Reshaping a minibinder against a Verrucomicrobiota antitoxin protein

The target is an antitoxin Xre/MbcA/ParS-like toxin-binding domain-containing protein from Verrucomicrobiota. The site comprises helices and adjoining loops in the latter half of its sequence. All structures and outcomes here are predictions, and nothing has been measured.

Target: MATVTKTKKSITAHPAFGTFRFSHRGARDYASLLQLYRDTFHLPQPMLVRLTGFSPRSVAKWGQGEAPSLKQEKALVEMDRLLDGLARVMEPAQVGRWLKQPNTAFDGSTPLQVVERGEIDRIWRMLYDLESGQPG

Starting binder: SEVKRELISIFVELGLGAEEEEGRALYREFKRLQAENASDEELRALLEKVKASKDYKRFKELIQ

The predicted pose of the binder on its target:
Amino acid sequence: MATVTKTKKSITAHPAFGTFRFSHRGARDYASLLQLYRDTFHLPQPMLVRLTGFSPRSVAKWGQGEAPSLKQEKALVEMDRLLDGLARVMEPAQVGRWLKQPNTAFDGSTPLQVVERGEIDRIWRMLYDLESGQPG
Amino acid sequence: SEVKRELISIFVELGLGAEEEEGRALYREFKRLQAENASDEELRALLEKVKASKDYKRFKELIQ
């Protein structure tokens, strides 16, 4: 007699690099993370594509459970850090609109354009200057 | 302080549309008050001026 008690042994999940980097979000996987960005920060997928520089196909694959490459994950982490910085100084729901609006701190460019040009440090400088009270 | 956070939030937004010298002057005043560790009372007075400014009113109309 081979009565096998069906015990679906939970495979002990080794923490994935991305899971540790995004644990503060409470998401269970990259699909949940992307949905959280859409819902919390008003960052729809086309904007996420522009912020990370990766193709819509790559972003869609992450939403289907494929893990990003190390290079892709670094870009996601950088974007996620920026979102934390912005959330310290504005309501999260305002972030998507803010990214799309021309900003005199960037000589009329939008913050999204600044990120696309590889100039994200200008945003960090602005946040630091506003939060610290020190001249830039 | 809560008033300082509100001013920071507004200037993050208004850095976008500080088209008037009034708005730019208010930002410079904010930076001066920060450097002087101004009281919450002084910061609240600035906040009221910011909320009465053309740049702020235009921003509020834009986001409605």

Residues named below belong to the binder if numbered up to 64, and otherwise to the target. Each variant is compared with its parent, the best design so far, and swaps carry forward only when a new parent is named.

What does L16->F + K31->L do? Loop residue L16 rests against target N103, and K31 in helix 2 hydrogen-bonds to the D129 backbone.

Result: Predicted affinity decreases sharply, with no reliable bound arrangement. Added bulk or the removed amine could be responsible.

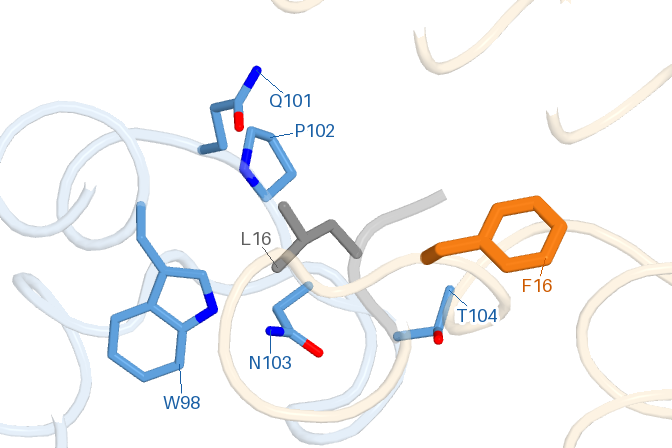
L16->F overlaid on the parent's pose near N103, with the old side chain gray, the new one orange and target residues blue. Each close-up shows one of several predicted models, with close polar atoms joined by dashes; the text goes by what most predictions agree on, which may be fewer bonds.

What about Q34->I? This helix 2 glutamine hydrogen-bonds to the L130 backbone and touches G133.

Result: There is a large decrease in predicted affinity, and the binder's placement becomes uncertain. Isoleucine's side chain cannot hydrogen-bond, which probably matters here.

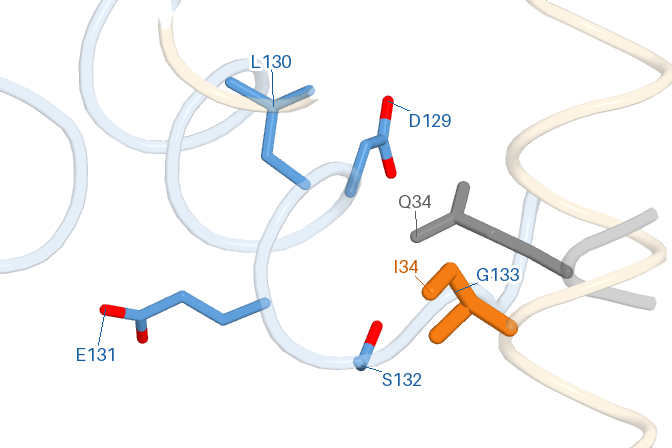
Q34->I beside target L130 and G133.

How does L16->E + Q34->Y fare, changing the leucine against N103 and the glutamine bonded to L130?

Result: Predicted affinity decreases greatly. Without a dependable model of the complex, neither swap can be singled out.

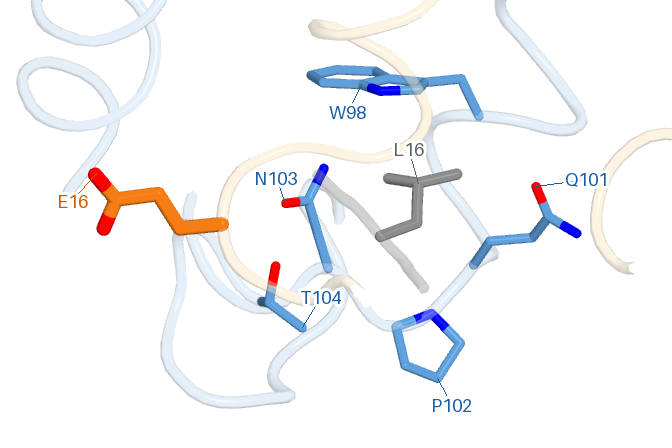
L16->E overlaid on the parent's pose near target N103.

What follows from A18->L + L62->Y? Loop residue A18 grazes T104, and L62 in helix 4 grazes Q101.

Result: Predicted affinity decreases, and no clear binding mode emerges. Either larger side chain may fit poorly.

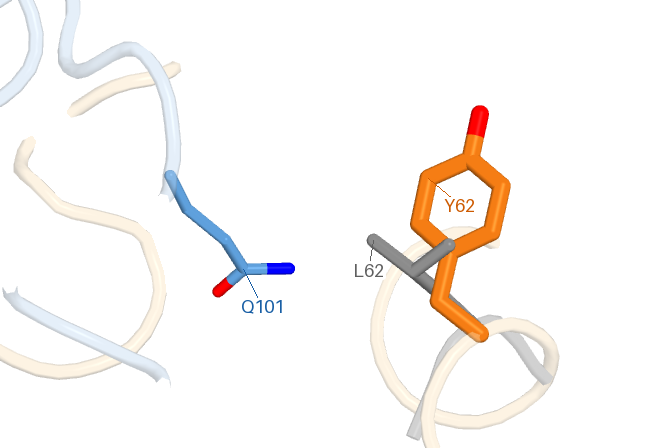
L62->Y overlaid on the parent's pose near target Q101.

What happens with F11->E + E13->D in helix 1? F11 brushes L130, while E13 forms a salt bridge with R97.

Result: Predicted affinity decreases steeply, leaving the docking unresolved. Charge may be unsuitable at 11, or the shorter aspartate may miss R97.

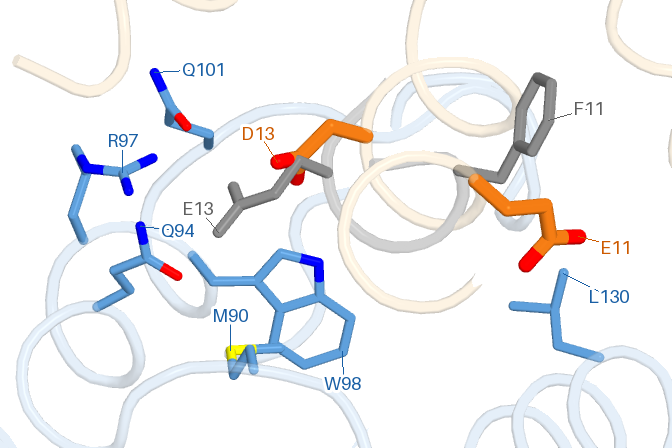
F11->E + E13->D overlaid on the parent's pose near target L130 and R97.

How about G17->S + F30->V + F59->Y + I63->Y? G17 lightly contacts T104, F30 skims L130, F59 skims R97 and Q101, and I63 leans on R97.

Result: The decrease in predicted affinity is large. No trustworthy pose is available to explain it.

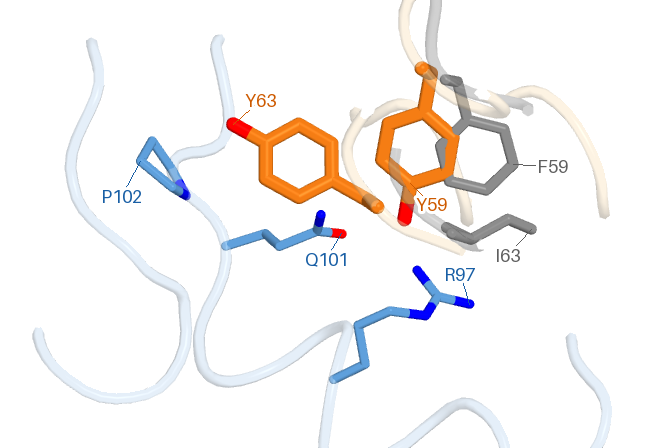
F59->Y + I63->Y overlaid on the parent's pose near target R97 and Q101.

What does V12->I do? In helix 1, V12 sits among V89, M90, W98 and L130, its backbone hydrogen-bonded to W98.

Result: Predicted affinity increases greatly, making this the parent. I12 contacts M126 in place of V89 and adds a backbone hydrogen bond to N103. Its extra carbon probably fills the hydrophobic patch better. Elsewhere, E19 meets T104, while D129 gains a hydrogen bond from Y27 and a salt bridge with K31.

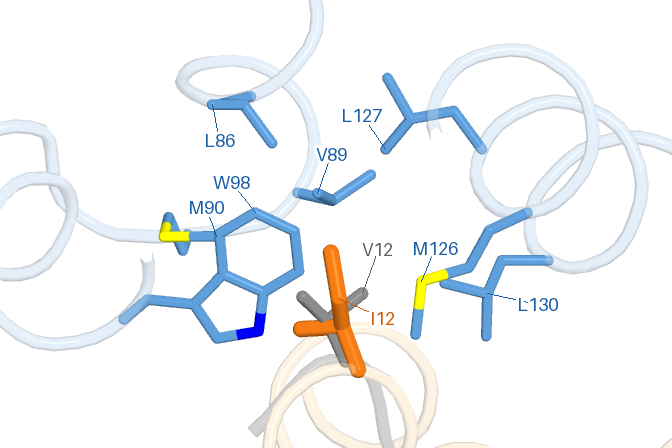
V12->I among target M90, W98, M126 and L130.

How does S9->H + A18->S fare? S9 in helix 1 only brushes V89, as A18 does T104.

Result: Predicted affinity decreases. H9 settles against M90 and A35 against P135, while S18 stays marginal. These contacts do not explain the loss.

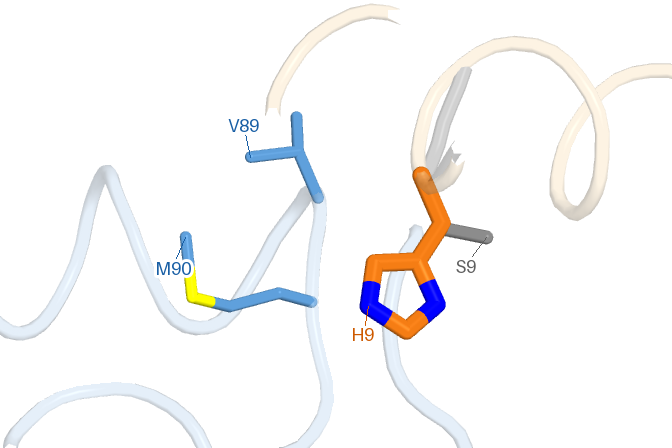
S9->H near target V89 and M90, with the parent overlaid on the new pose.

What about I8->R + A18->S? I8 in helix 1 lies against V89 and L130, and A18 grazes T104.

Result: A large increase in predicted affinity gives a new parent. R8 keeps those contacts, reaches E131 and hydrogen-bonds to the L130 and E131 backbones. S18 now bonds to T104, replacing backbone bonds from L14 and G15, and R5 gains bonds to A87, M90 and E91. Arginine plausibly suits this spot by combining a nonpolar stem with a hydrogen-bonding tip, though its effect is not isolated.

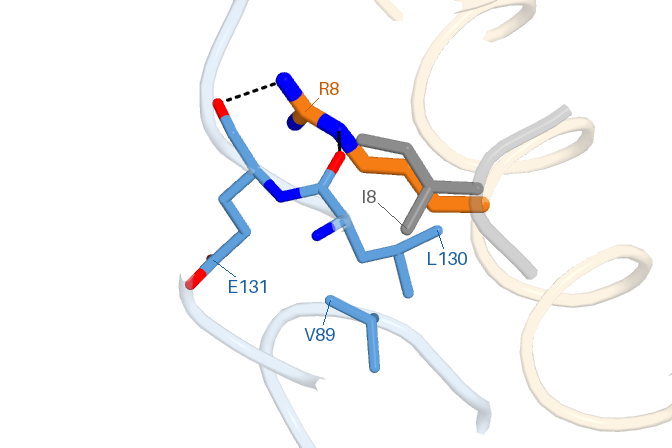
I8->R beside target V89, L130 and E131.

What comes of L16->G + I63->T? In this parent L16 lies against M126 and L130, and I63 in helix 4 against R97.

Result: Predicted affinity decreases sharply. G16 scarcely reaches M126, T63 has no lasting contact, and R8 and K31 lose hydrogen bonds. Removing leucine's hydrophobic cover may contribute.

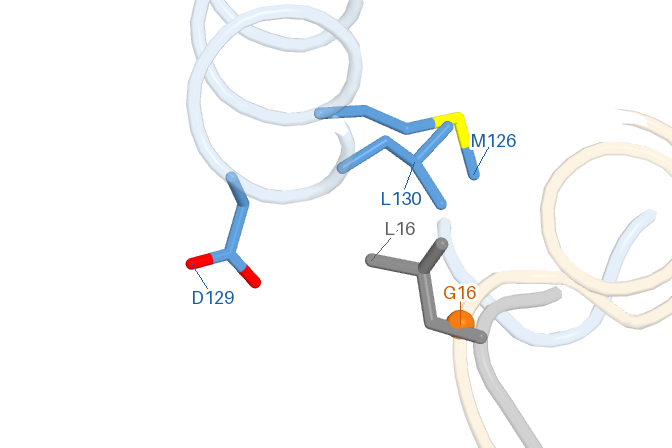
L16->G near target M126 and L130.

How does E13->V + L14->V + L16->F + I63->T compare? E13 and I63 engage R97, L14 skims T104, and L16 covers M126 and L130.

Result: Predicted affinity decreases. F16 retains leucine's partners and adds D129, but V13 and T63 make only faint contact. Losing the R97 salt bridge and K31's bonds to the target backbone may outweigh new bonds from L62 and Q64 to R97.

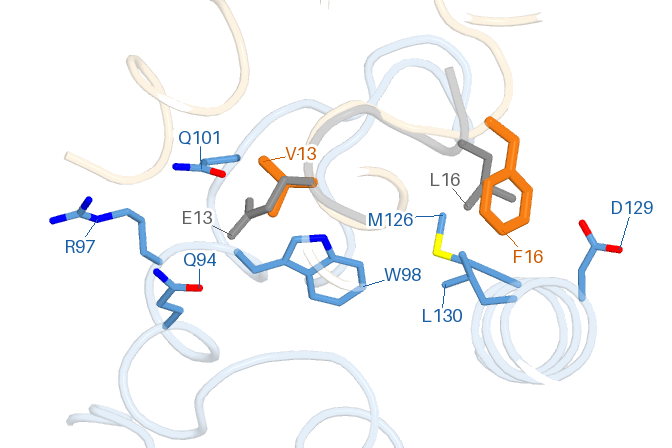
E13->V + L16->F with target R97, W98, M126 and L130.

What does F30->D do, where the helix 2 phenylalanine only grazes L130?

Result: Predicted affinity decreases greatly. D30 makes no stable contact, and R8 loses its packing against V89 and L130 and its bond to E131. The ring probably supports the interface from behind.

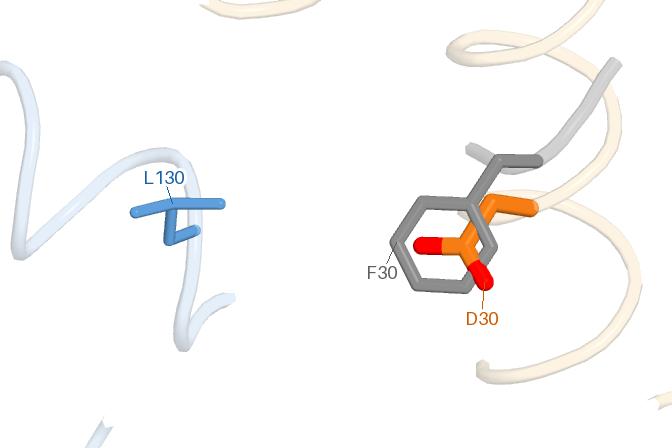
F30->D near target L130.

What about Q34->I + I63->T? Q34 hydrogen-bonds to the L130 and S132 backbones, and I63 rests on R97.

Result: A decrease in predicted affinity follows. I34 merely lies against G133, and T63 skims R97 and Q101. As with Q34->I alone, the missing amide is a likely cost.

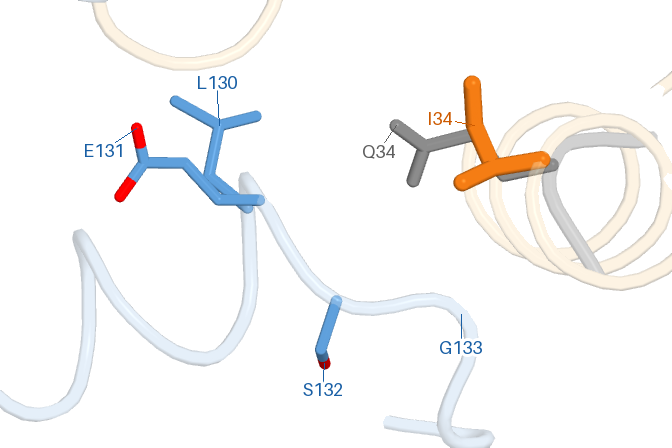
Q34->I near target L130, S132 and G133.

What happens with A45->K, at a helix 3 position without regular target contact?

Result: Predicted affinity is essentially unchanged, so the parent stays. K45 also sits off the interface, which probably explains this, although K31 loses its bond to S132.

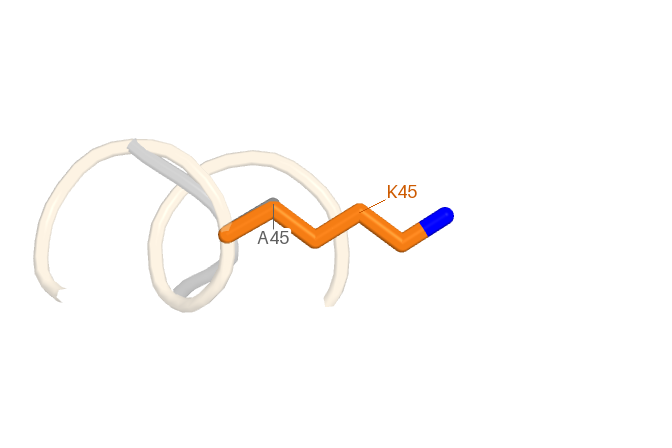
A45->K, with no target residue close enough to draw.

How does E13->V + K31->H + D55->H + I63->T fare? E13 and I63 engage R97, K31 salt-bridges D129 and bonds to the D129, S132 and Q134 backbones, and D55 in helix 4 is off the interface.

Result: Predicted affinity increases, and this becomes the parent. H31 presses against D129 and hydrogen-bonds to it. T63 meets Q94, its backbone bonding to Q94 and R97. V13 brushes W98 and N103, H55 remains clear, and S18 and Y27 gain bonds to the target backbone. Since V13 and T63 also appear in poorer variants, the benefit may come from a histidine or from the combination.

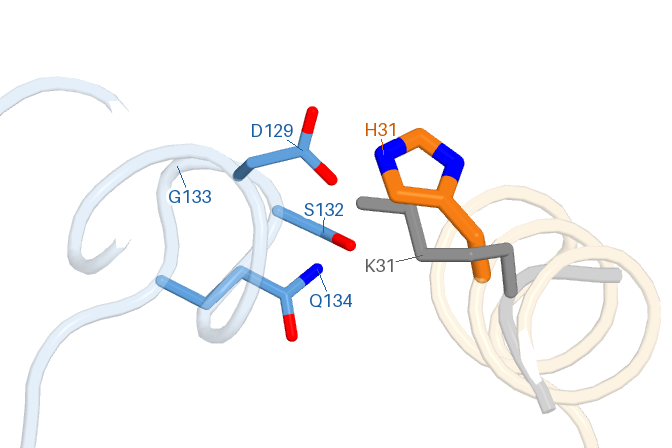
K31->H near target D129, S132 and Q134.

What does L62->R do? L62 now rests on Q101, with its backbone hydrogen-bonded to R97 and Q101.

Result: Predicted affinity decreases steeply. R62 loses hold of the target, and S18 and Y27 lose their new bonds. Leucine may help seat helix 4 and thereby orient the binder.

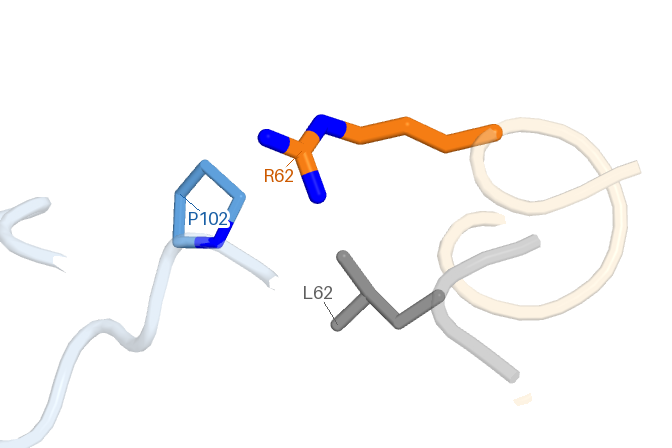
L62->R near target P102, with the parent overlaid on the new pose.

What about V13->K, where valine lightly contacts W98 and N103?

Result: The predicted affinity shows a large decrease. K13 hydrogen-bonds to Q94, while T63 loses that partner. Lysine may compete for Q94, and nearby R97 may repel its charge.

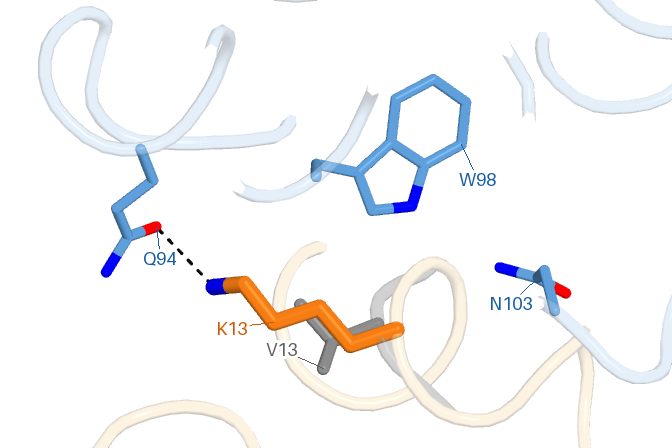
V13->K near target Q94, W98 and N103.

What follows from G15->S? This loop glycine skims N103, T104, A105 and M126.

Result: Predicted affinity decreases sharply. S15 hydrogen-bonds to N103, but L16 comes away from M126 and L130. Glycine's small size or backbone freedom probably lets the loop lie close.

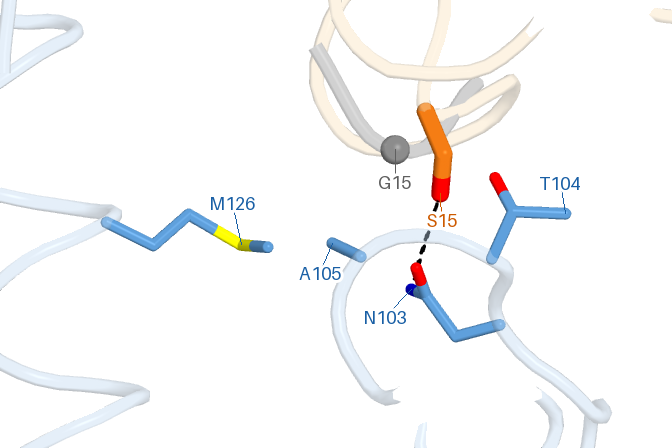
G15->S near target N103, T104 and M126.

The best design overall carries I8->R + V12->I + E13->V + A18->S + K31->H + D55->H + I63->T. Its predicted affinity is far above the starting binder's, and its interface is modelled with confidence.

Final binder: SEVKRELRSIFIVLGLGSEEEEGRALYREFHRLQAENASDEELRALLEKVKASKHYKRFKELTQ

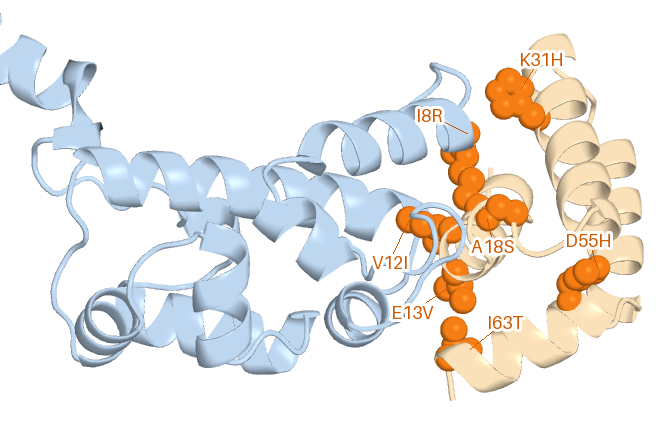
The final complex, with the target pale blue, the binder pale orange and changed side chains as orange spheres.

The predictions favor a hydrophobic center ringed by hydrogen bonds, many to the target's backbone. Isoleucine at 12, against M90, W98, M126 and L130, is the clearest gain, with leucine at 16 covering the neighboring surface. Around them, the favored design has arginines at 5 and 8, serine at 18 for T104, tyrosine at 27 and histidine at 31 for D129, glutamine at 34 for L130, and threonine at 63 for Q94. Of these, R8, S18, H31 and T63 are supported only in combination, and R5 and Y27 only by their contacts.

The predictions also favor keeping G15, F30 and L62. They argue against isoleucine at 34, lysine at 13, and assuming that a residue with little target contact is free to change.